The starting design is an antibody Fv modelled against a DUF503 domain-containing protein from Bacillota. Residues are numbered sequentially along each chain.

Target: MKHRLGLLSLELHFPLAHSLKDKRAIVKSLIAKIRGRFNVSVAEVGHQEVWQRARIVIAVVSGNALEVEKTFAAITNFVESALAEGTILDATEELF

Starting design: VH: QVQLQESGAEVMKPGASVKISCKATGYTFTDYMMEWMKQRPGGGLEYIGEIDPDNGITYYNEKFKGKATFTADTSSNTAYMQLSSLTSEDSAVYYCARYDNKESYWGQGTTLTVSS VL: DIELTQSPATLSVTPGDSVSLSCRASQSVYSKLHWYQQKSHEPPRLLIKYASTLASGIPSRFSGSGSGTDFTLSINSVETEDFGMYFCGQSDDLPFTFGGGTKLEIK

Here is the predicted structure of the unmutated complex.
Amino acid sequence: MKHRLGLLSLELHFPLAHSLKDKRAIVKSLIAKIRGRFNVSVAEVGHQEVWQRARIVIAVVSGNALEVEKTFAAITNFVESALAEGTILDATEELF
Amino acid sequence: QVQLQESGAEVMKPGASVKISCKATGYTFTDYMMEWMKQRPGGGLEYIGEIDPDNGITYYNEKFKGKATFTADTSSNTAYMQLSSLTSEDSAVYYCARYDNKESYWGQGTTLTVSS
Amino acid sequence: DIELTQSPATLSVTPGDSVSLSCRASQSVYSKLHWYQQKSHEPPRLLIKYASTLASGIPSRFSGSGSGTDFTLSINSVETEDFGMYFCGQSDDLPFTFGGGTKLEIK
């Protein structure tokens, strides 16, 4: 098989978010930055009604499994930088 | 309708500092990184670094650490690059650009001339 | 830093000729190699993104190919507006880097 589908699930924590509006703005901006930096699909998939939590899923297709792994590592590092006052609680990668 | 408007050309003496501005319109300023590039006579392009206007976090190419300093003002949607301790090697055209994996948006360029 | 080497440095052609420009990376950048055109006194303009995808509004006479370390920009039937500088740039690793450029000029 000459193609790989990769999914990266990130569980995010925002301990200093002070409203649902604040959290949604942070997540919306983060998703836009990921889409702008990386050739991927990304969506918020969990904790939409929780002030201090979000789950996002990132999908990438490549003919090269190493490119998928490198892309996910780069996205994880990028998110850590972009979340000046937030953290990644869990990162799960799946290759198909 | 994305536009990046840079400040005008500068003529400076060695040892001085200069601050170049890049005003962004047509998009949400805090949603994208702002990048800075240098182009010397002869055409070569160099990536100086970038700033996240949302939180002020920066990345600098090691070659430009101590030379360039980025800031961003979200109230005016303007990014800034300061170049310090100018030498003739700093004479170049400087571009701001919005990073986008789908499209390329560049300012018109700011020509800096450093001469004694 | 990833070094990008463009060749030739200058390419002199007559309108209607077909040409190929080369960009070689010092290590694999996978498909994260982009091509830009720059005319006198203008900022660079994206032509090809991710090795082979035509950017919005770019004529189909431009095409890109390659992956890993060796990349080619092709112009089928050069038009007079195509003369200028062409740069490759990589976005695989920071710092992002550019090739030295190829000047496409009228013979």

The heavy chain sits on the target helix running through Ser29, Lys33 and Arg37, with Asp52 and Asp54 pairing with Lys33, Glu50 with Arg37, and CDR-H3 gripping the backbone around Gly36. The light chain covers a second helix, bringing Tyr30 and Lys32 against the target's Glu67, and Asp92 and Asp93 against its Lys70. All structures and binding outcomes here are computed, not measured.

The first round changes heavy Met33 to Tyr and Asp54 to Glu. The methionine packs on target Phe78, and the aspartate pairs with Lys33. With these mutations, predicted binding comes out far weaker than for the parent sequence, and no reliable pose emerges. Glutamate keeps the charge, so I suspect the rigid tyrosine fits poorly where flexible methionine lay.

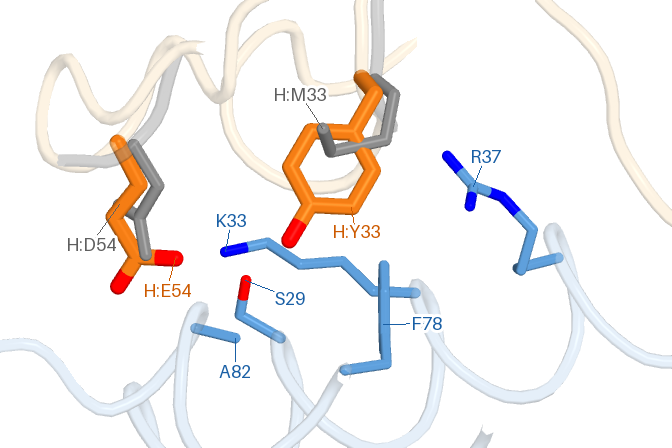
Heavy Met33 to Tyr and Asp54 to Glu, overlaid on the parent pose near Lys33 and Phe78, with old side chains gray, new ones orange and target residues blue. In every panel, a dashed line is a polar contact in that particular model; the text counts only contacts that most of the models share.

Next, heavy Asp52 goes to Tyr and Asn101 to Val. Asp52 bridges to target Lys33, while Asn101 hydrogen-bonds to the backbone of Arg35, Gly36 and Phe38. This binder is a much weaker predicted hit, with no settled placement. Trading a salt bridge for a bulky ring is a plausible cause, though neither change is isolated.

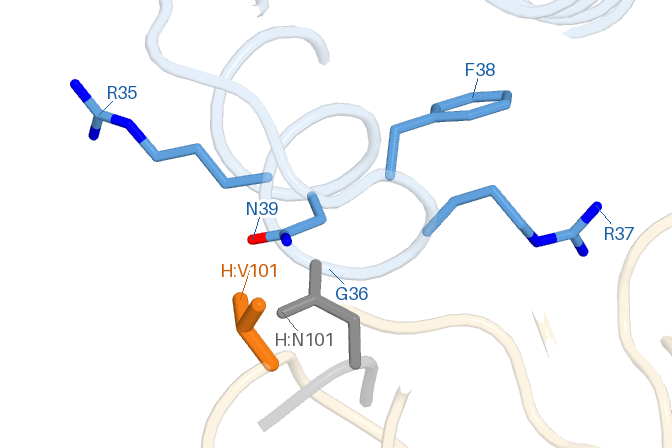
Heavy Asn101 to Val, overlaid on the parent pose beside target Arg35, Gly36 and Phe38.

On the light chain, Tyr30 becomes Ala and Asp92 becomes Asn, at positions that pack on target Asn64 and Glu67 and pair with Lys70, respectively. The computed verdict is severe impairment, and the pose is uncertain. Alanine gives up the ring's surface and asparagine the charge, so both may cost something.

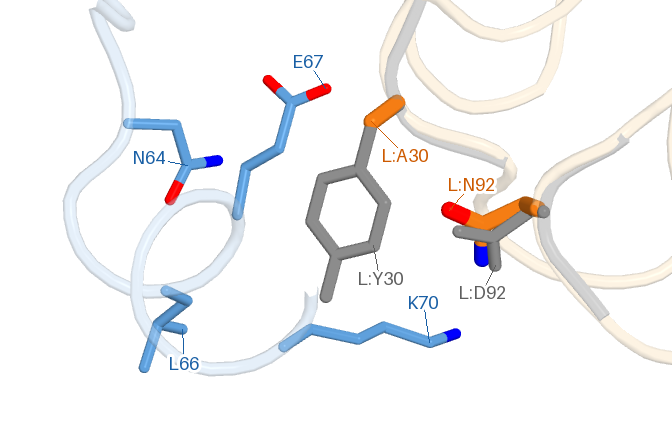
Light Tyr30 to Ala and Asp92 to Asn, overlaid on the parent pose near Asn64, Glu67 and Lys70.

Round four takes heavy Asp31 to Trp, Tyr99 to Leu, Asp100 to Tyr and Asn101 to Thr. Asp31 hydrogen-bonds to target Ser29, Tyr99 lies on Gly36 and Arg37, Asp100 grazes Gly36, and Asn101 holds the neighbouring backbone. Predicted binding goes down sharply, leaving no trustworthy contacts. Rewriting so much of CDR-H3 may change its shape.

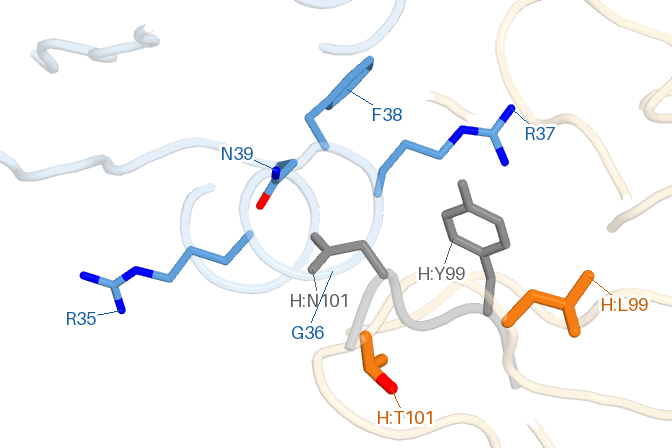
Heavy Asn101 to Thr and Tyr99 to Leu beside target Gly36, Arg37 and Phe38.

Light Lys32 to Asn comes with light Leu94 to Ala. The lysine rests on target Glu67, and the leucine just brushes Arg37. The model calls this a far worse binder and cannot place it firmly. A short, neutral side chain presumably complements Glu67 less well than a long, positive one.

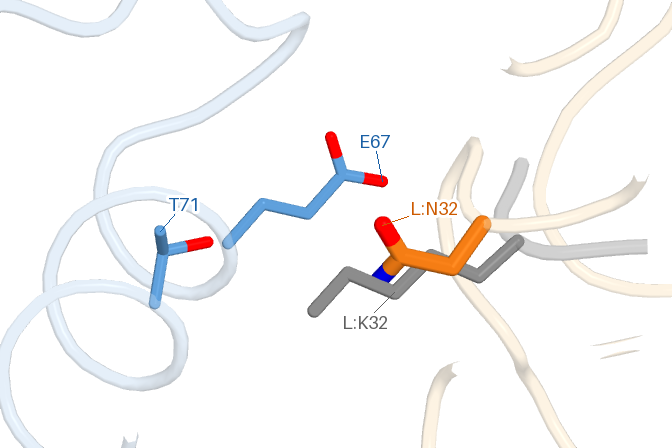
Light Lys32 to Asn near target Glu67 and Thr71.

Round six changes heavy Asp31 to Ala and Asp100 to Asn. The first touches target Ser29 and Ala32, the second only skims Gly36. Computed binding comes out far weaker, without a dependable pose. Such modest contacts hardly explain the drop, although both mutations remove negative charge near a basic helix.

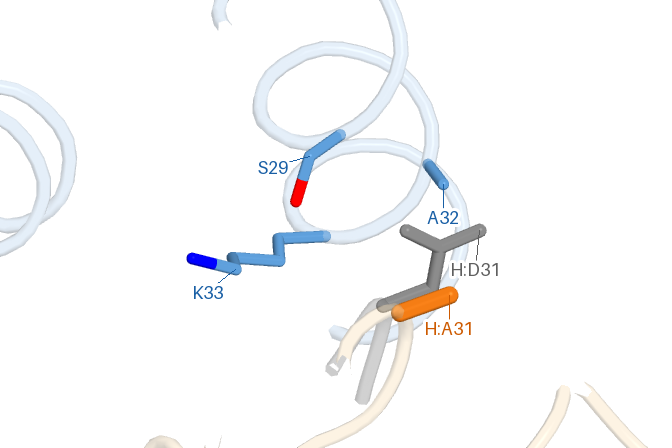
Heavy Asp31 to Ala, overlaid on the parent pose near Ser29, Ala32 and Lys33.

Heavy Asp31 to His and Asp52 to Trp are then combined with light Tyr50 to Leu and Asp92 to Tyr. The old residues meet target Ser29, Lys33, Asn39 and Lys70, in that order. The result is a much weaker predicted hit whose placement is unresolved. Losing a salt bridge at each lysine seems the likeliest reason.

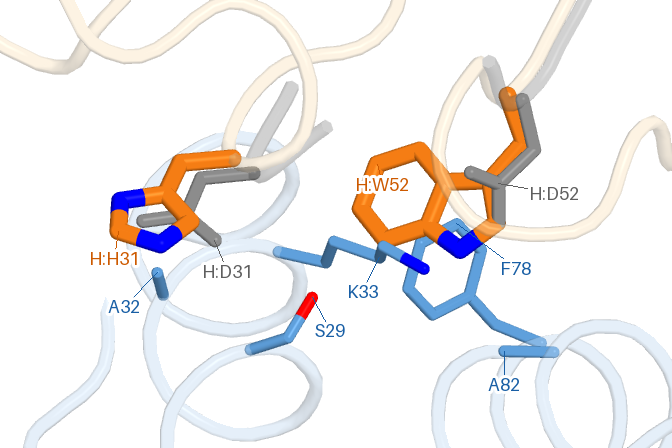
Heavy Asp52 to Trp and Asp31 to His, overlaid on the parent pose near Ser29, Ala32 and Lys33.

Round eight makes heavy Asp31 to Ile, at the contact with target Ser29 and Ala32, and heavy Tyr32 to Leu, which has no steady partner. The predicted verdict is impairment, plain rather than severe, with the pose in doubt. Isoleucine may sit poorly on the helix, or Tyr32 may support its own loop.

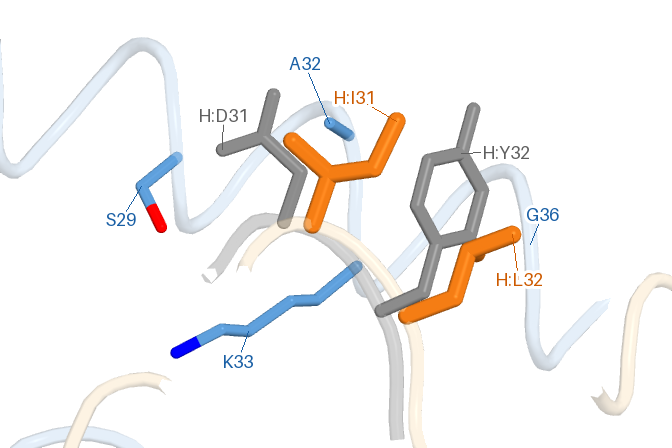
Heavy Asp31 to Ile and Tyr32 to Leu near target Ser29, Ala32 and Gly36.

Heavy Phe29 to Ile and Tyr99 to Leu now accompany light Tyr30 to Ser and Asp93 to Gly. Phe29 makes no lasting target contact, Tyr99 covers Gly36 and Arg37, Tyr30 covers Asn64 and Glu67, and Asp93 pairs with Lys70. Modelled binding falls steeply, and no clear pose remains. The light chain again loses a ring and a charge, which could be enough.

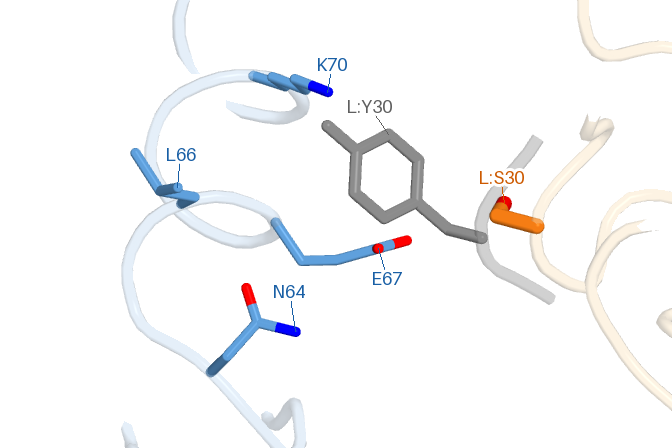
Light Tyr30 to Ser near target Asn64, Glu67 and Lys70.

Round ten changes heavy Asp31 to Tyr and Asp54 to Glu, the former touching target Ser29 and Ala32, the latter bridging to Lys33. The model rates this a better binder, and it becomes the parent sequence. Tyr31 packs on Ser29 and Ala32 without the old hydrogen bond, while Glu54 keeps the salt bridge and now bonds to Ser29 itself. The two look complementary: the ring covers the helix and the longer acid takes over the polar contact. Glu54's presence here also points to Tyr33 as the trouble in round one.

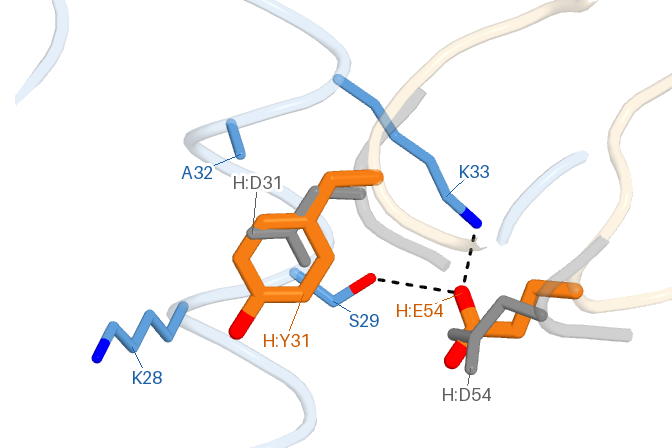
Heavy Asp31 to Tyr and Asp54 to Glu against target Lys28, Ser29, Ala32 and Lys33.

From this parent, heavy Tyr31 returns to Asp and Asn55 goes to Phe, with light Tyr30 to His and Asp93 to Gly. Tyr31 lies on target Ser29 and Ala32, Asn55 grazes Ser81 and Ala82, and the light pair meet Asn64, Glu67 and Lys70. Predicted binding comes out far weaker, with no convincing pose. Contacts are disturbed on both chains, so the blame cannot be assigned.

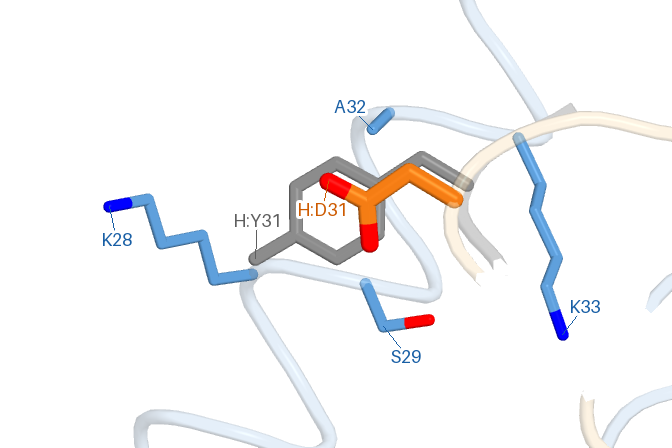
Heavy Tyr31 to Asp, overlaid on the parent pose near Lys28, Ser29 and Ala32.

Round twelve pairs heavy Asp52 to Glu, at the salt bridge with target Lys33, with light Phe96 to Ile, which lightly touches Arg37. This is a much weaker predicted hit, and its orientation is uncertain. Since the charge survives, position 52 may need aspartate's short reach, or Phe96 may matter more than its slight contact suggests.

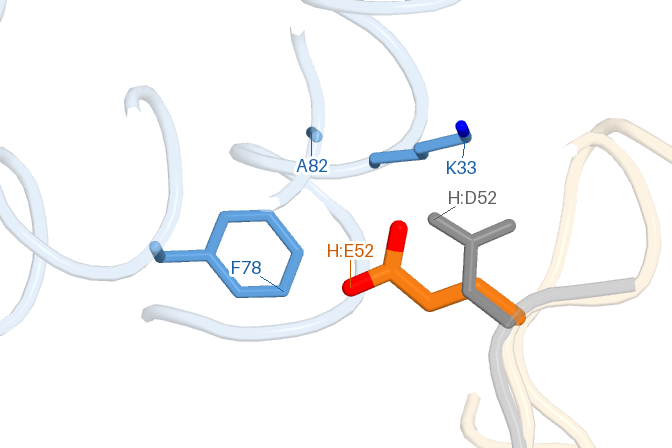
Heavy Asp52 to Glu, overlaid on the parent pose near Lys33, Phe78 and Ala82.

Next come heavy Tyr99 to Arg and Asn101 to Val. The tyrosine packs on target Gly36 and Arg37; the asparagine bonds to the backbone of Arg35, Gly36 and Phe38 and packs on Phe38 and Asn39. The computed verdict is improvement, and both mutations are carried forward. Arg99 only skims Gly36, while Val101 keeps the main-chain bond to Gly36 and the packing on Phe38 and Asn39. The asparagine's side-chain bonds therefore seem dispensable, and valine may suit this partly nonpolar spot, though the contacts do not really explain the gain.

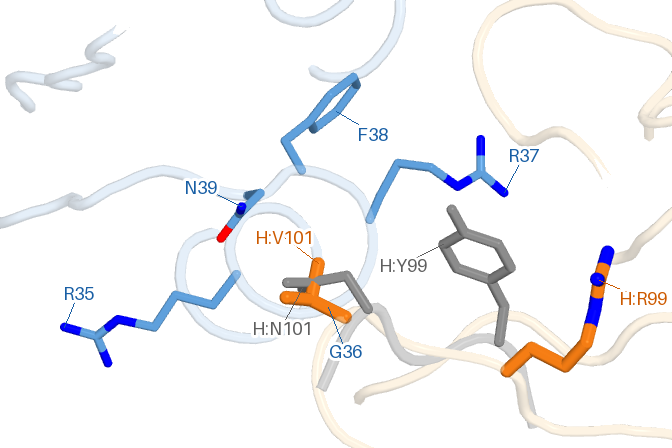
Heavy Asn101 to Val and Tyr99 to Arg beside target Gly36, Arg37, Phe38 and Asn39.

Round fourteen introduces heavy Thr30 to Ile and Ile57 to Val, with light Tyr50 to Phe and Asp93 to Glu. Thr30 brushes target Ser29 and Lys33, Ile57 packs on Ser81, Tyr50 on Asn39, and Asp93 pairs with Lys70. Predicted binding goes up, making this the parent sequence. Ile30 and Val57 only graze Lys33 and Ser81, Phe50 stays on Asn39, and Glu93 keeps the salt bridge. The unchanged light Lys32 gains a hydrogen bond to target Thr71, so the light chain may seat a little better, but no single mutation can be credited.

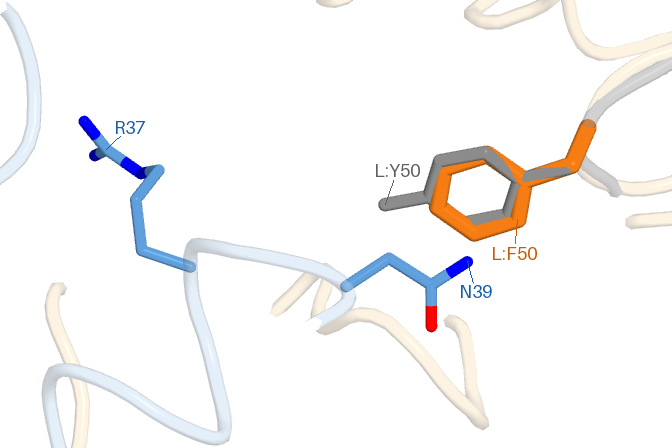
Light Tyr50 to Phe near target Arg37 and Asn39.

Heavy Met33 to Val is then tried with light Tyr30 to Leu, altering the packing on target Phe78 and on Asn64 and Glu67. The model marks this a far worse binder and finds no stable placement. Both replacements are hydrophobic but shorter, and may fail to fill the same space.

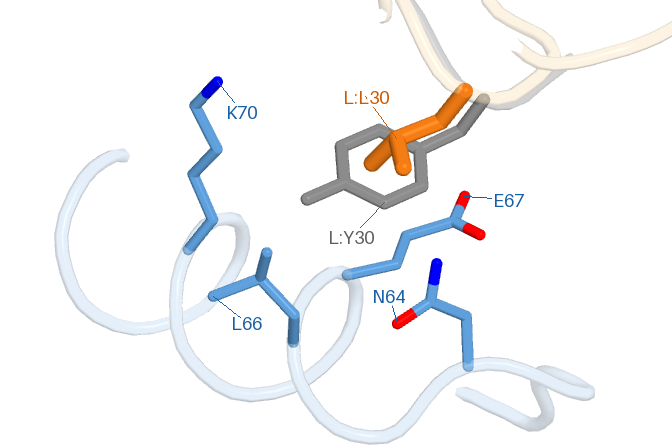
Light Tyr30 to Leu near target Asn64, Glu67 and Lys70.

Round sixteen takes heavy Asp52 to Tyr and Asn55 to Glu, and light Phe50 to Val and Asp92 to Ser. The aspartates pair with target Lys33 and Lys70, Asn55 bonds to the backbone of Ser81 and Ala82, and Phe50 rests on Asn39. Computed binding comes out far weaker, with no credible pose. Removing both salt bridges probably contributes.

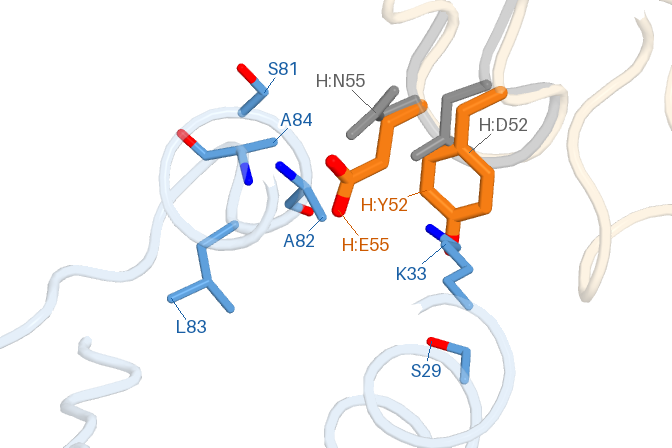
Heavy Asp52 to Tyr and Asn55 to Glu, overlaid on the parent pose near Lys33, Ser81 and Ala82.

Heavy Met33 and Asp52, which meet target Phe78 and Lys33, then both become Tyr. This binder is a much weaker predicted hit, lacking a well-defined pose. Two neighbouring rings may crowd the site while leaving Lys33 short of an acidic partner.

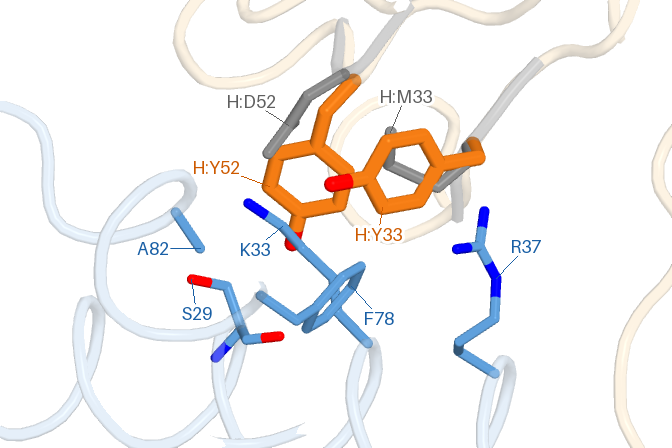
Heavy Met33 to Tyr and Asp52 to Tyr, overlaid on the parent pose near Lys33, Arg37 and Phe78.

The best design is the one from round fourteen, predicted to bind far better than the start and with a confidently modelled interface. It carries heavy Ile30, Tyr31, Glu54, Val57, Arg99 and Val101, and light Phe50 and Glu93.

Final design: VH: QVQLQESGAEVMKPGASVKISCKATGYTFIYYMMEWMKQRPGGGLEYIGEIDPENGVTYYNEKFKGKATFTADTSSNTAYMQLSSLTSEDSAVYYCARRDVKESYWGQGTTLTVSS VL: DIELTQSPATLSVTPGDSVSLSCRASQSVYSKLHWYQQKSHEPPRLLIKFASTLASGIPSRFSGSGSGTDFTLSINSVETEDFGMYFCGQSDELPFTFGGGTKLEIK

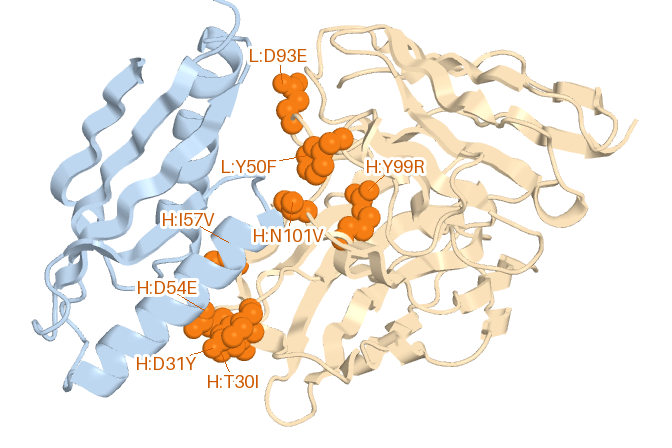
The final complex, with the target pale blue, the binder pale orange and side chains that differ from the start as orange spheres.

For this target, the predictions favor acids facing its basic residues: heavy Asp52 and Glu54 at Lys33, heavy Glu50 at Arg37, and light Asp92 and Glu93 at Lys70, with light Lys32 answering Glu67 and Thr71. Around these they favor aromatic packing from heavy Tyr31 on Lys28, Ser29 and Ala32, light Tyr30 on Asn64 and Glu67, light Phe50 on Asn39 and light Phe96 on Arg37. Flexible heavy Met33 suits Phe78, while heavy Asn55 and the main chain of compact Val101 bond to the target backbone at Ser81, Ala82 and Gly36.

They disfavor replacing heavy Met33 or Asp52, even the latter with glutamate, shrinking light Tyr30, or removing the charge at light 32, 92 or 93. Since every mutation came with others, these are patterns across variants rather than isolated effects.